Researcher: The target is an alpha/beta hydrolase fold-3 domain-containing protein from Bacillota: MEGYLASDIFFVGDSAGAGIELATMLKIKDEGGMLPAGCVAFSPCTDMTLSSDSLRTRAKADPCTPKGANETYTSYYVGDGDSTHPYASPLFGDLNGLPPIMIHVGNDETLLDDSVRFAEKASKAGVEMHLKVWKGMFHCFPLLAPMFVEATKALDEACLFIREKMFYEERM

The starting antibody Fv, numbered sequentially along each chain, is: VH: QVQLVQSGAEVKKPGASVKVSCKASGYTFTYDYINWVRQAPGQGLEWMGLIPMNGVTINYAQKLQGRVTMTTDTSTSTAYMELRSLRSDDTAVYYCARQYLSDYLDYWGQGTLVTVSS VL: DIQMTQSPSSLSASVGDRVTITCKASQNITYLDGWYQQKPGKAPKRLIYSTDNLDSGVPSRFSGSGSGTEFTLTISNLQPEDFATYYCQQELPFRQTFGQGTKLEIK

Backbone model:
Amino acid sequence: MEGYLASDIFFVGDSAGAGIELATMLKIKDEGGMLPAGCVAFSPCTDMTLSSDSLRTRAKADPCTPKGANETYTSYYVGDGDSTHPYASPLFGDLNGLPPIMIHVGNDETLLDDSVRFAEKASKAGVEMHLKVWKGMFHCFPLLAPMFVEATKALDEACLFIREKMFYEERM
Amino acid sequence: QVQLVQSGAEVKKPGASVKVSCKASGYTFTYDYINWVRQAPGQGLEWMGLIPMNGVTINYAQKLQGRVTMTTDTSTSTAYMELRSLRSDDTAVYYCARQYLSDYLDYWGQGTLVTVSS
Amino acid sequence: DIQMTQSPSSLSASVGDRVTITCKASQNITYLDGWYQQKPGKAPKRLIYSTDNLDSGVPSRFSGSGSGTEFTLTISNLQPEDFATYYCQQELPFRQTFGQGTKLEIK
């Protein structure tokens, strides 16, 4: 981004894209680059090993993820590669030093525990981590705004977070 | 049945610390936050901070940064709030309140009176 | 931060009256997270969540409404047990904001 500082950049993504943005931050950190001011992730894919319990316990509740979809996605993304590599599965990376992260995830989605496990690990590593699990909500529900007030609320919270992290530090 | 039971009233001198407990029962601790809210005599409700039971960043009210520590013990389903360097204007009733998923402050503890006097 | 300003700070009313309490946010919010009732010496009790949803066991004479920056709690056919202090509450990302409270007193 020409003419911008890294502190003027914010990552926003959903599902596989959110997983990629988390992995990208790990790669930037590992290469000594300038990290963005923060990240918003909706329902991120963080564990390509598919070891999250919610893949089983939320399978019936998730209206958006067909049976086998997560397995199909991981087979295309990882192929014969190492599914535990941090750039495929950011859950397994060294999360120390990542910028502030906000995650929104539905309670009724198969990727629930990808978010919960990532947030717990990030928080223990000292990352400013904001996880919100939404009662009765599902995979990537914020993208359906304004159809649900919950979706609109999640987007408004994300916008507030972005404003606070990009502009508060510049004014201080 | 969800229930939050707090520790008993305390009398402290200025400069001391107080640690209030909040024991939860009647539900699991998954996806829960315990919020702490205080109320000085004759005053409104003042949010102090929250602590997740399940591994997210602890958030404190900016006014209390540096003086407050919130912890949990998952083996006893108990949350703790410690306020240090007490002043007379810290005299208040201290409440814990549950946040479950996106359900905010649906259950409250009975309150703990902390009196700070010389 | 978002400031929540309640009005009036206090009011007097009689049993059977209809009263309205207003909560104004310093900027647009999608919905108001809660309305709480507190009686002297007691913990607050949630009455309404997400602007207009009554909690279990709350009488239908309580109602909530509003959008954007302005939200109201209405109590119809006021009863003796309704004389209390009322607070609105808004969740910001991982922090809570309360209005300053409205004391409802018997005339």

Where do they meet?

Modeller: VH faces the target's strand around Leu131 and Val133, the loop at Lys135 and a helix bearing Ser123. VL reaches the same strand and the helix from Val149 to Glu164. All structures and effects here are computed, not measured. Each design is compared with the best so far, the reference.

Researcher: VH Gln99 has no lasting target contact, and VL Phe94 rests on the target's His130 and Leu131. What would you expect from VH Q99N + VL F94H?

Modeller: Probably no change in binding. Asn99 also stays clear, while His94 packs and hydrogen-bonds with His130, perhaps offsetting the lost Leu131 contact.

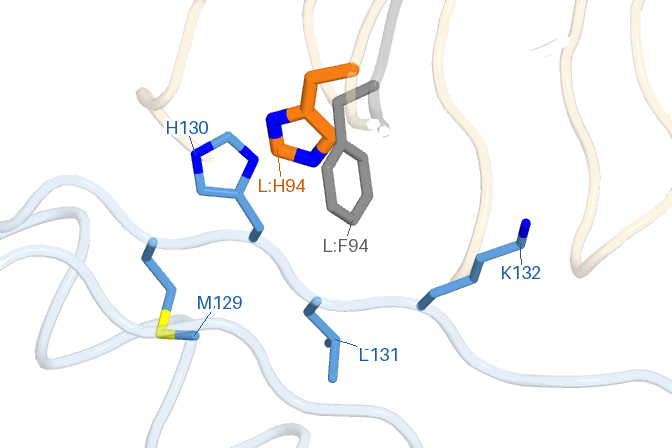
VL F94H beside the target's His130 and Leu131, with the old side chain gray, the new one orange and target residues blue. Each close-up shows one of several predicted models, with close polar atoms joined by dashes; the text counts only contacts that most of the models share.

Researcher: VH Tyr104 packs and hydrogen-bonds with the target's Lys132. Does VH Y104H + VL F94L raise, lower or preserve binding?

Modeller: It is predicted to preserve it. His104 only grazes Lys132, and Leu94 still meets His130, so the tyrosine's bond looks dispensable.

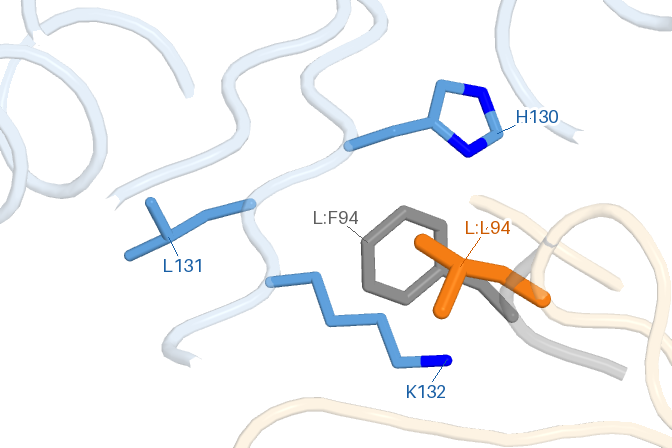
VL F94L with the target's His130, Leu131 and Lys132.

Researcher: VL Thr30 touches the target's Val149, Thr152 and Lys153 and hydrogen-bonds to Asp156. Will VL T30Y + F94V engage more strongly?

Modeller: No, less strongly in the prediction. Tyr30 keeps the Asp156 bond, but Val94 hardly reaches His130. Valine may be too short, though either edit could be responsible.

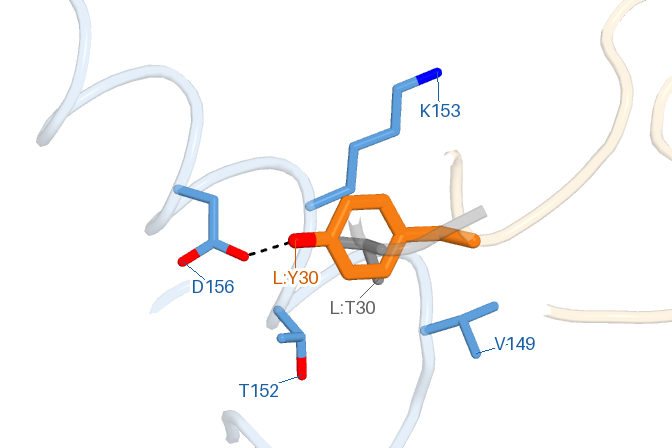
VL T30Y with the target's Val149, Thr152, Lys153 and Asp156.

Researcher: VH Asp103 forms a salt bridge with the target's Lys135. VL Tyr31 lies against Val149 and Lys153, its backbone bonding to the latter. Does VH D103Y + VL Y31R reduce affinity?

Modeller: Yes, predicted affinity falls sharply, and no reliable binding arrangement emerges. Removing an acid beside one lysine and adding a positive charge beside another could both hurt.

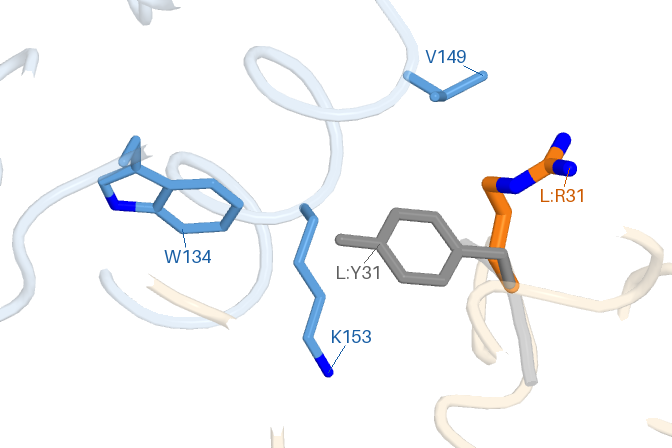
VL Y31R with the target's Trp134, Val149 and Lys153.

Researcher: VH Tyr33 hydrogen-bonds to the backbone of the target's Leu131, and Tyr104 meets Lys132. What should VH Y33S + Y104I do?

Modeller: Probably strengthen binding, and this becomes the reference. Neither new residue keeps a lasting target contact, so contacts don't explain the gain. Removing bulky rings might let the loops settle better.

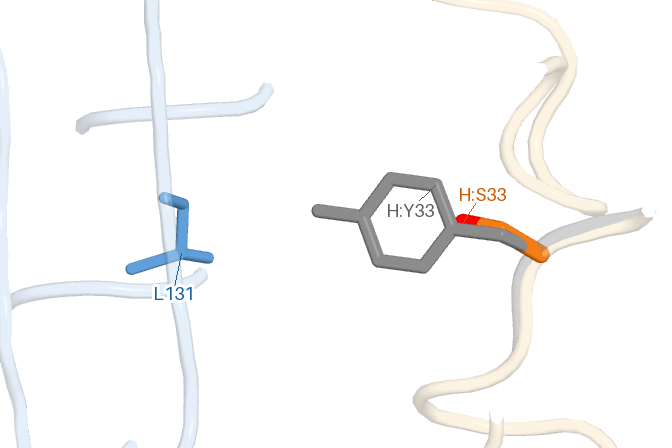
VH Y33S with the target's Leu131.

Researcher: VL Glu91 now pairs with the target's Lys132, bonds through its backbone to Lys153 and lies near Glu157. Phe94 touches Met102, His130 and Leu131. How does VL E91D + F94T affect binding?

Modeller: It lowers predicted binding. Both replacements only brush the target, and VL Arg95 loses its salt bridge to Glu164. Aspartate keeps the charge but apparently lacks the reach, and threonine is short like valine.

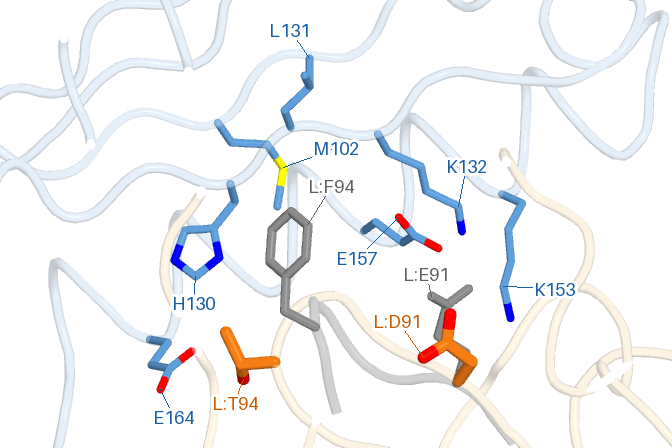
VL E91D + F94T with the target's His130, Lys132, Lys153 and Glu157.

Researcher: VH Leu101 contacts the target's Asn107, Val133 and Lys135, and VL Pro93 contacts Met102, Glu157 and Leu160. Will VH L101T + VL P93L hold more strongly?

Modeller: Yes, by prediction, and both edits join the reference. Thr101 keeps the same neighbours. Leu93 packs against Glu157 and Leu160 and adds a backbone hydrogen bond to Glu157, plausibly through the NH that proline lacks. VL Glu91 also gains a salt bridge to Lys153.

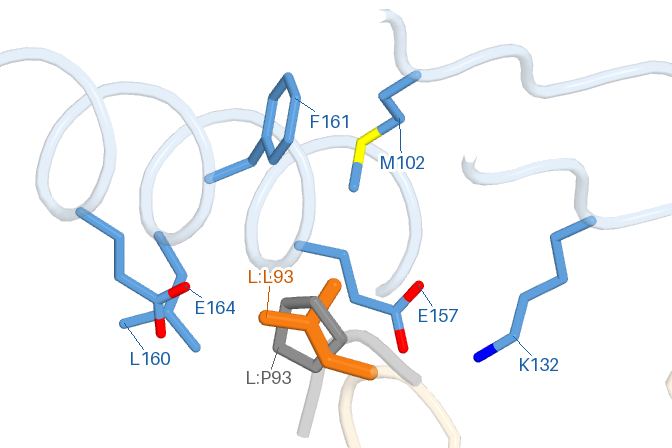
VL P93L with the target's Met102, Glu157 and Leu160.

Researcher: Starting from those contacts, does VH T101M + VL L93P reduce affinity?

Modeller: Yes, computed affinity decreases. Met101 touches what threonine did, while Pro93 regains Met102 but loses the backbone bond, and Glu91's bridge to Lys153 goes too. That points toward proline without isolating it.

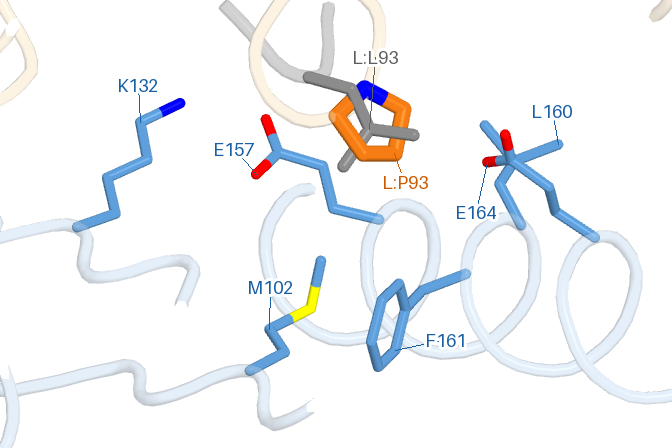
VL L93P with the target's Met102, Glu157 and Leu160.

Researcher: VL Thr30 still bonds to the target's Asp156, and VL Leu92 leans on Glu157 and Leu160. What do you expect of VL T30M + L92Q?

Modeller: Probably little effect on binding, so the reference stands. Met30 gives up Asp156 and Val149, and Gln92 keeps only Leu160. The lost contacts appear to contribute little.

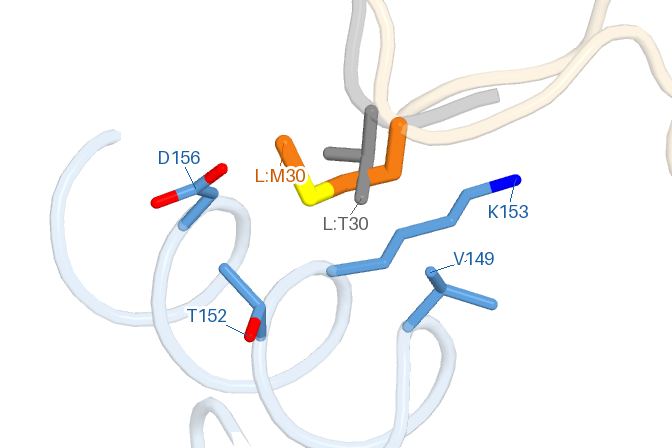
VL T30M with the target's Thr152, Lys153 and Asp156.

Researcher: VH Val56 sits against the target's Ala119 and Leu131, and VL Asp33 pairs with Lys153. Which way does VH V56A + VL D33E move binding?

Modeller: Neither way, in the model. Glu33 keeps the salt bridge. Ala56 just skims Ser123, but VH Thr57 gains a backbone bond to that serine, possibly compensating.

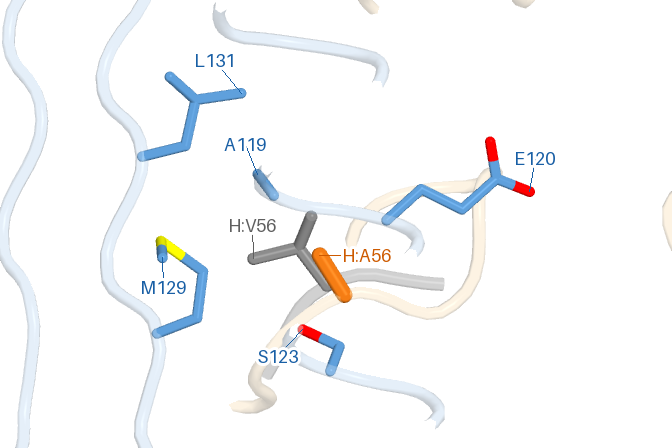
VH V56A with the target's Ala119, Ser123 and Leu131.

Researcher: VH Tyr100 grazes the target's Asn107, and VL Phe94 now covers His130, Leu131 and Lys132. Will VH Y100F + VL F94L bind more strongly?

Modeller: No, about as strongly, as modelled. Phe100 has no lasting contact, and Leu94 packs only on Lys132. Position 94 evidently can do without a ring.

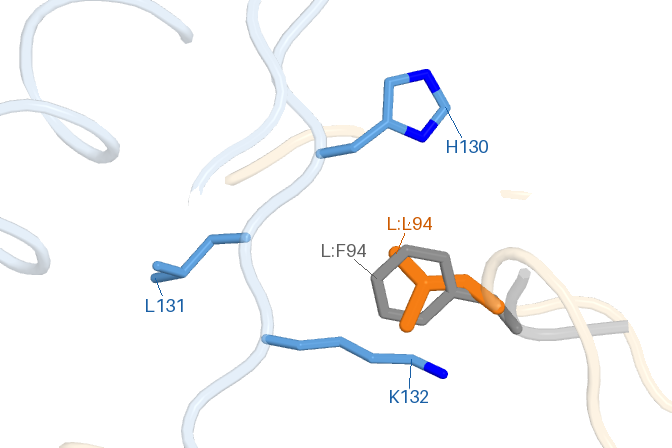
VL F94L with the target's His130, Leu131 and Lys132.

Researcher: Does VL T30W + D33Y, replacing the partners of the target's Asp156 and Lys153, reduce affinity?

Modeller: No, predicted affinity seems steady. Trp30 packs along the helix and bonds to Asp156, while Tyr33 forfeits the salt bridge. Glu91 still pairs with Lys153, which may suffice. Room for tryptophan also casts suspicion on Val94 in the earlier T30Y design.

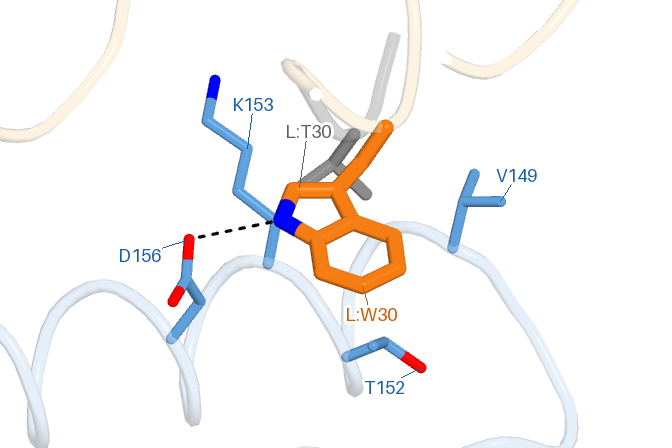
VL T30W with the target's Thr152, Lys153 and Asp156.

Researcher: The backbone of VH Gly55 bonds to the target's Ser123, and VL Phe94 still lies along the strand. What would VH G55F + VL F94L do?

Modeller: Probably nothing to binding strength. Phe55 covers Ala119, Ser123 and Leu131, and VH Val56 and Thr57 take over bonding to Ser123. Leu94 again meets only Lys132. There seems to be room at VH 55, with no evident reward for filling it.

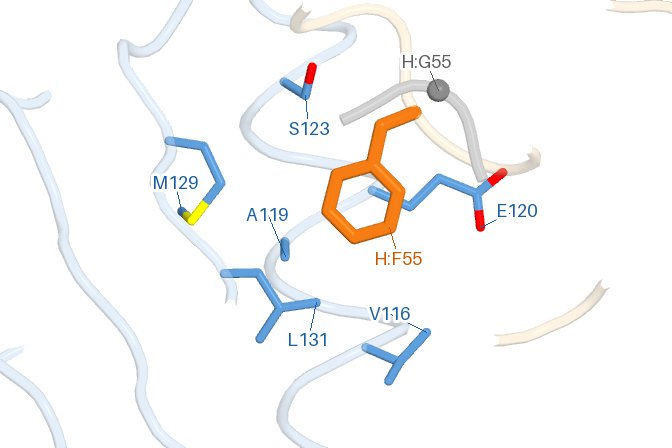
VH G55F with the target's Ala119, Ser123 and Leu131.

Researcher: VL Tyr31 packs against the target's Val149 and Lys153, and Asp33 pairs with that lysine. What does VL Y31R + D33K do to binding?

Modeller: It lowers predicted binding greatly. Arg31 still touches Val149 and bonds to Lys153 through its backbone, but both Lys33 and Glu91 lack a salt bridge to that lysine. Two added positive charges probably repel it.

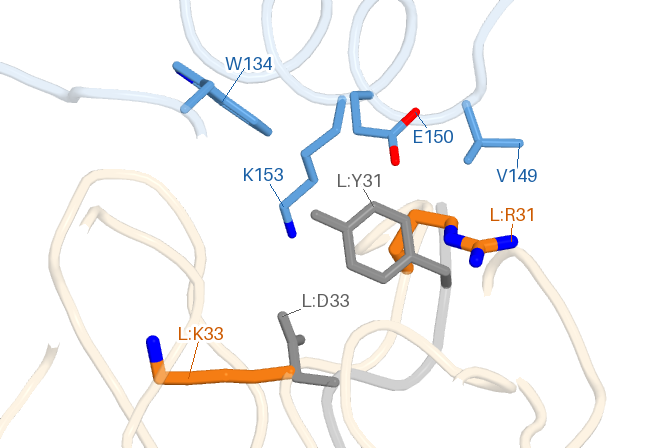
VL Y31R + D33K with the target's Val149, Glu150 and Lys153.

Researcher: VL Glu91 bridges the target's Lys132 and Lys153, and Tyr31 flanks the latter. Will VL Y31L + E91A engage more strongly?

Modeller: No, far less strongly in the prediction. Leu31 keeps the tyrosine's partners, whereas Ala91 loses both salt bridges. I suspect the missing acid, although the lost ring may matter too.

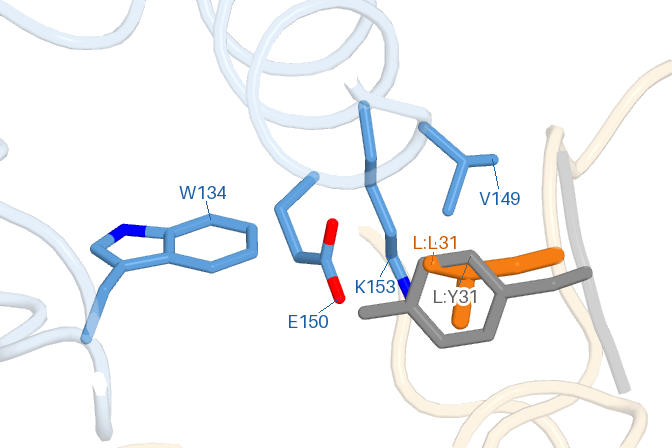
VL Y31L with the target's Trp134, Val149 and Lys153.

Researcher: VL Leu93 packs on the target's Glu157 and Leu160 and has its backbone bond to Glu157, while VH Tyr100 skims Asn107. Does VH Y100F + VL L93S reduce affinity?

Modeller: No, modelled affinity holds. Phe100 stays marginal, and Ser93 loses the packing but keeps the bond. That suggests the backbone matters more here than leucine's bulk.

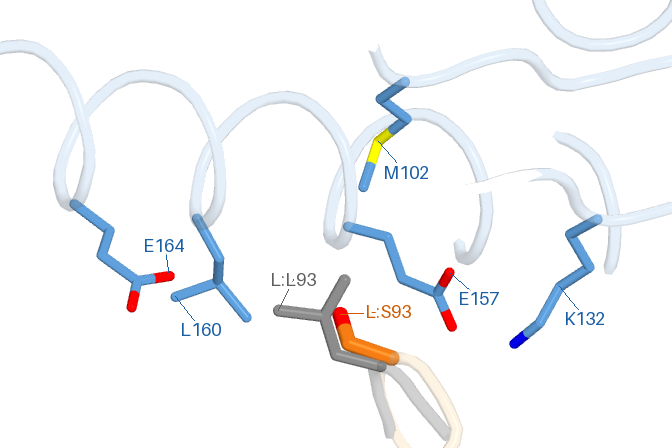
VL L93S with the target's Glu157 and Leu160.

Researcher: Which design is best overall?

Modeller: The one carrying VH Y33S + L101T + Y104I and VL P93L. Its predicted binding is far better than the start's, with a confidently modelled interface: VH: QVQLVQSGAEVKKPGASVKVSCKASGYTFTYDSINWVRQAPGQGLEWMGLIPMNGVTINYAQKLQGRVTMTTDTSTSTAYMELRSLRSDDTAVYYCARQYTSDILDYWGQGTLVTVSS VL: DIQMTQSPSSLSASVGDRVTITCKASQNITYLDGWYQQKPGKAPKRLIYSTDNLDSGVPSRFSGSGSGTEFTLTISNLQPEDFATYYCQQELLFRQTFGQGTKLEIK

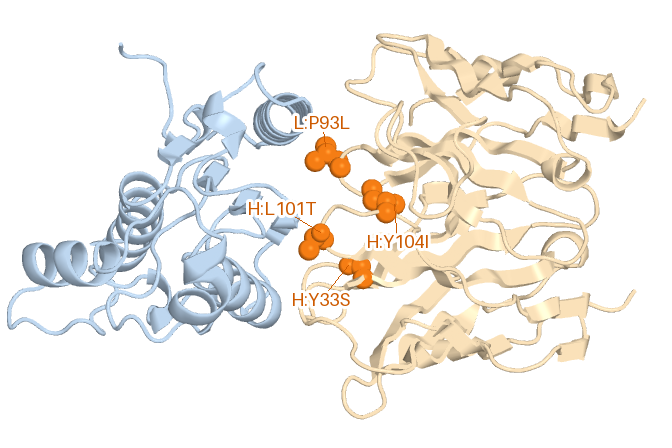
The final complex, with the target pale blue, the binder pale orange and side chains that differ from the start as orange spheres.

Researcher: What does this target want from a binder?

Modeller: The predictions favor acids facing its lysines, especially VL Glu91, long enough to reach both Lys132 and Lys153. VL Asp33 adds a replaceable bridge to Lys153, and VH Asp103 pairs with Lys135. They also favor tyrosine at VL 31 against Val149, a free backbone NH at VL 93 near Glu157, and phenylalanine, leucine or histidine at VL 94 along the strand. In VH, they favor Ser33 and Ile104 over the two tyrosines, with Thr101 against Val133. VL 30 and VH 55 and 56 appear tolerant.

Avoid positive charges near Lys153, shortening or neutralizing VL Glu91, proline at VL 93, and valine or threonine at VL 94. Because the edits come in pairs, each single-position preference remains an inference.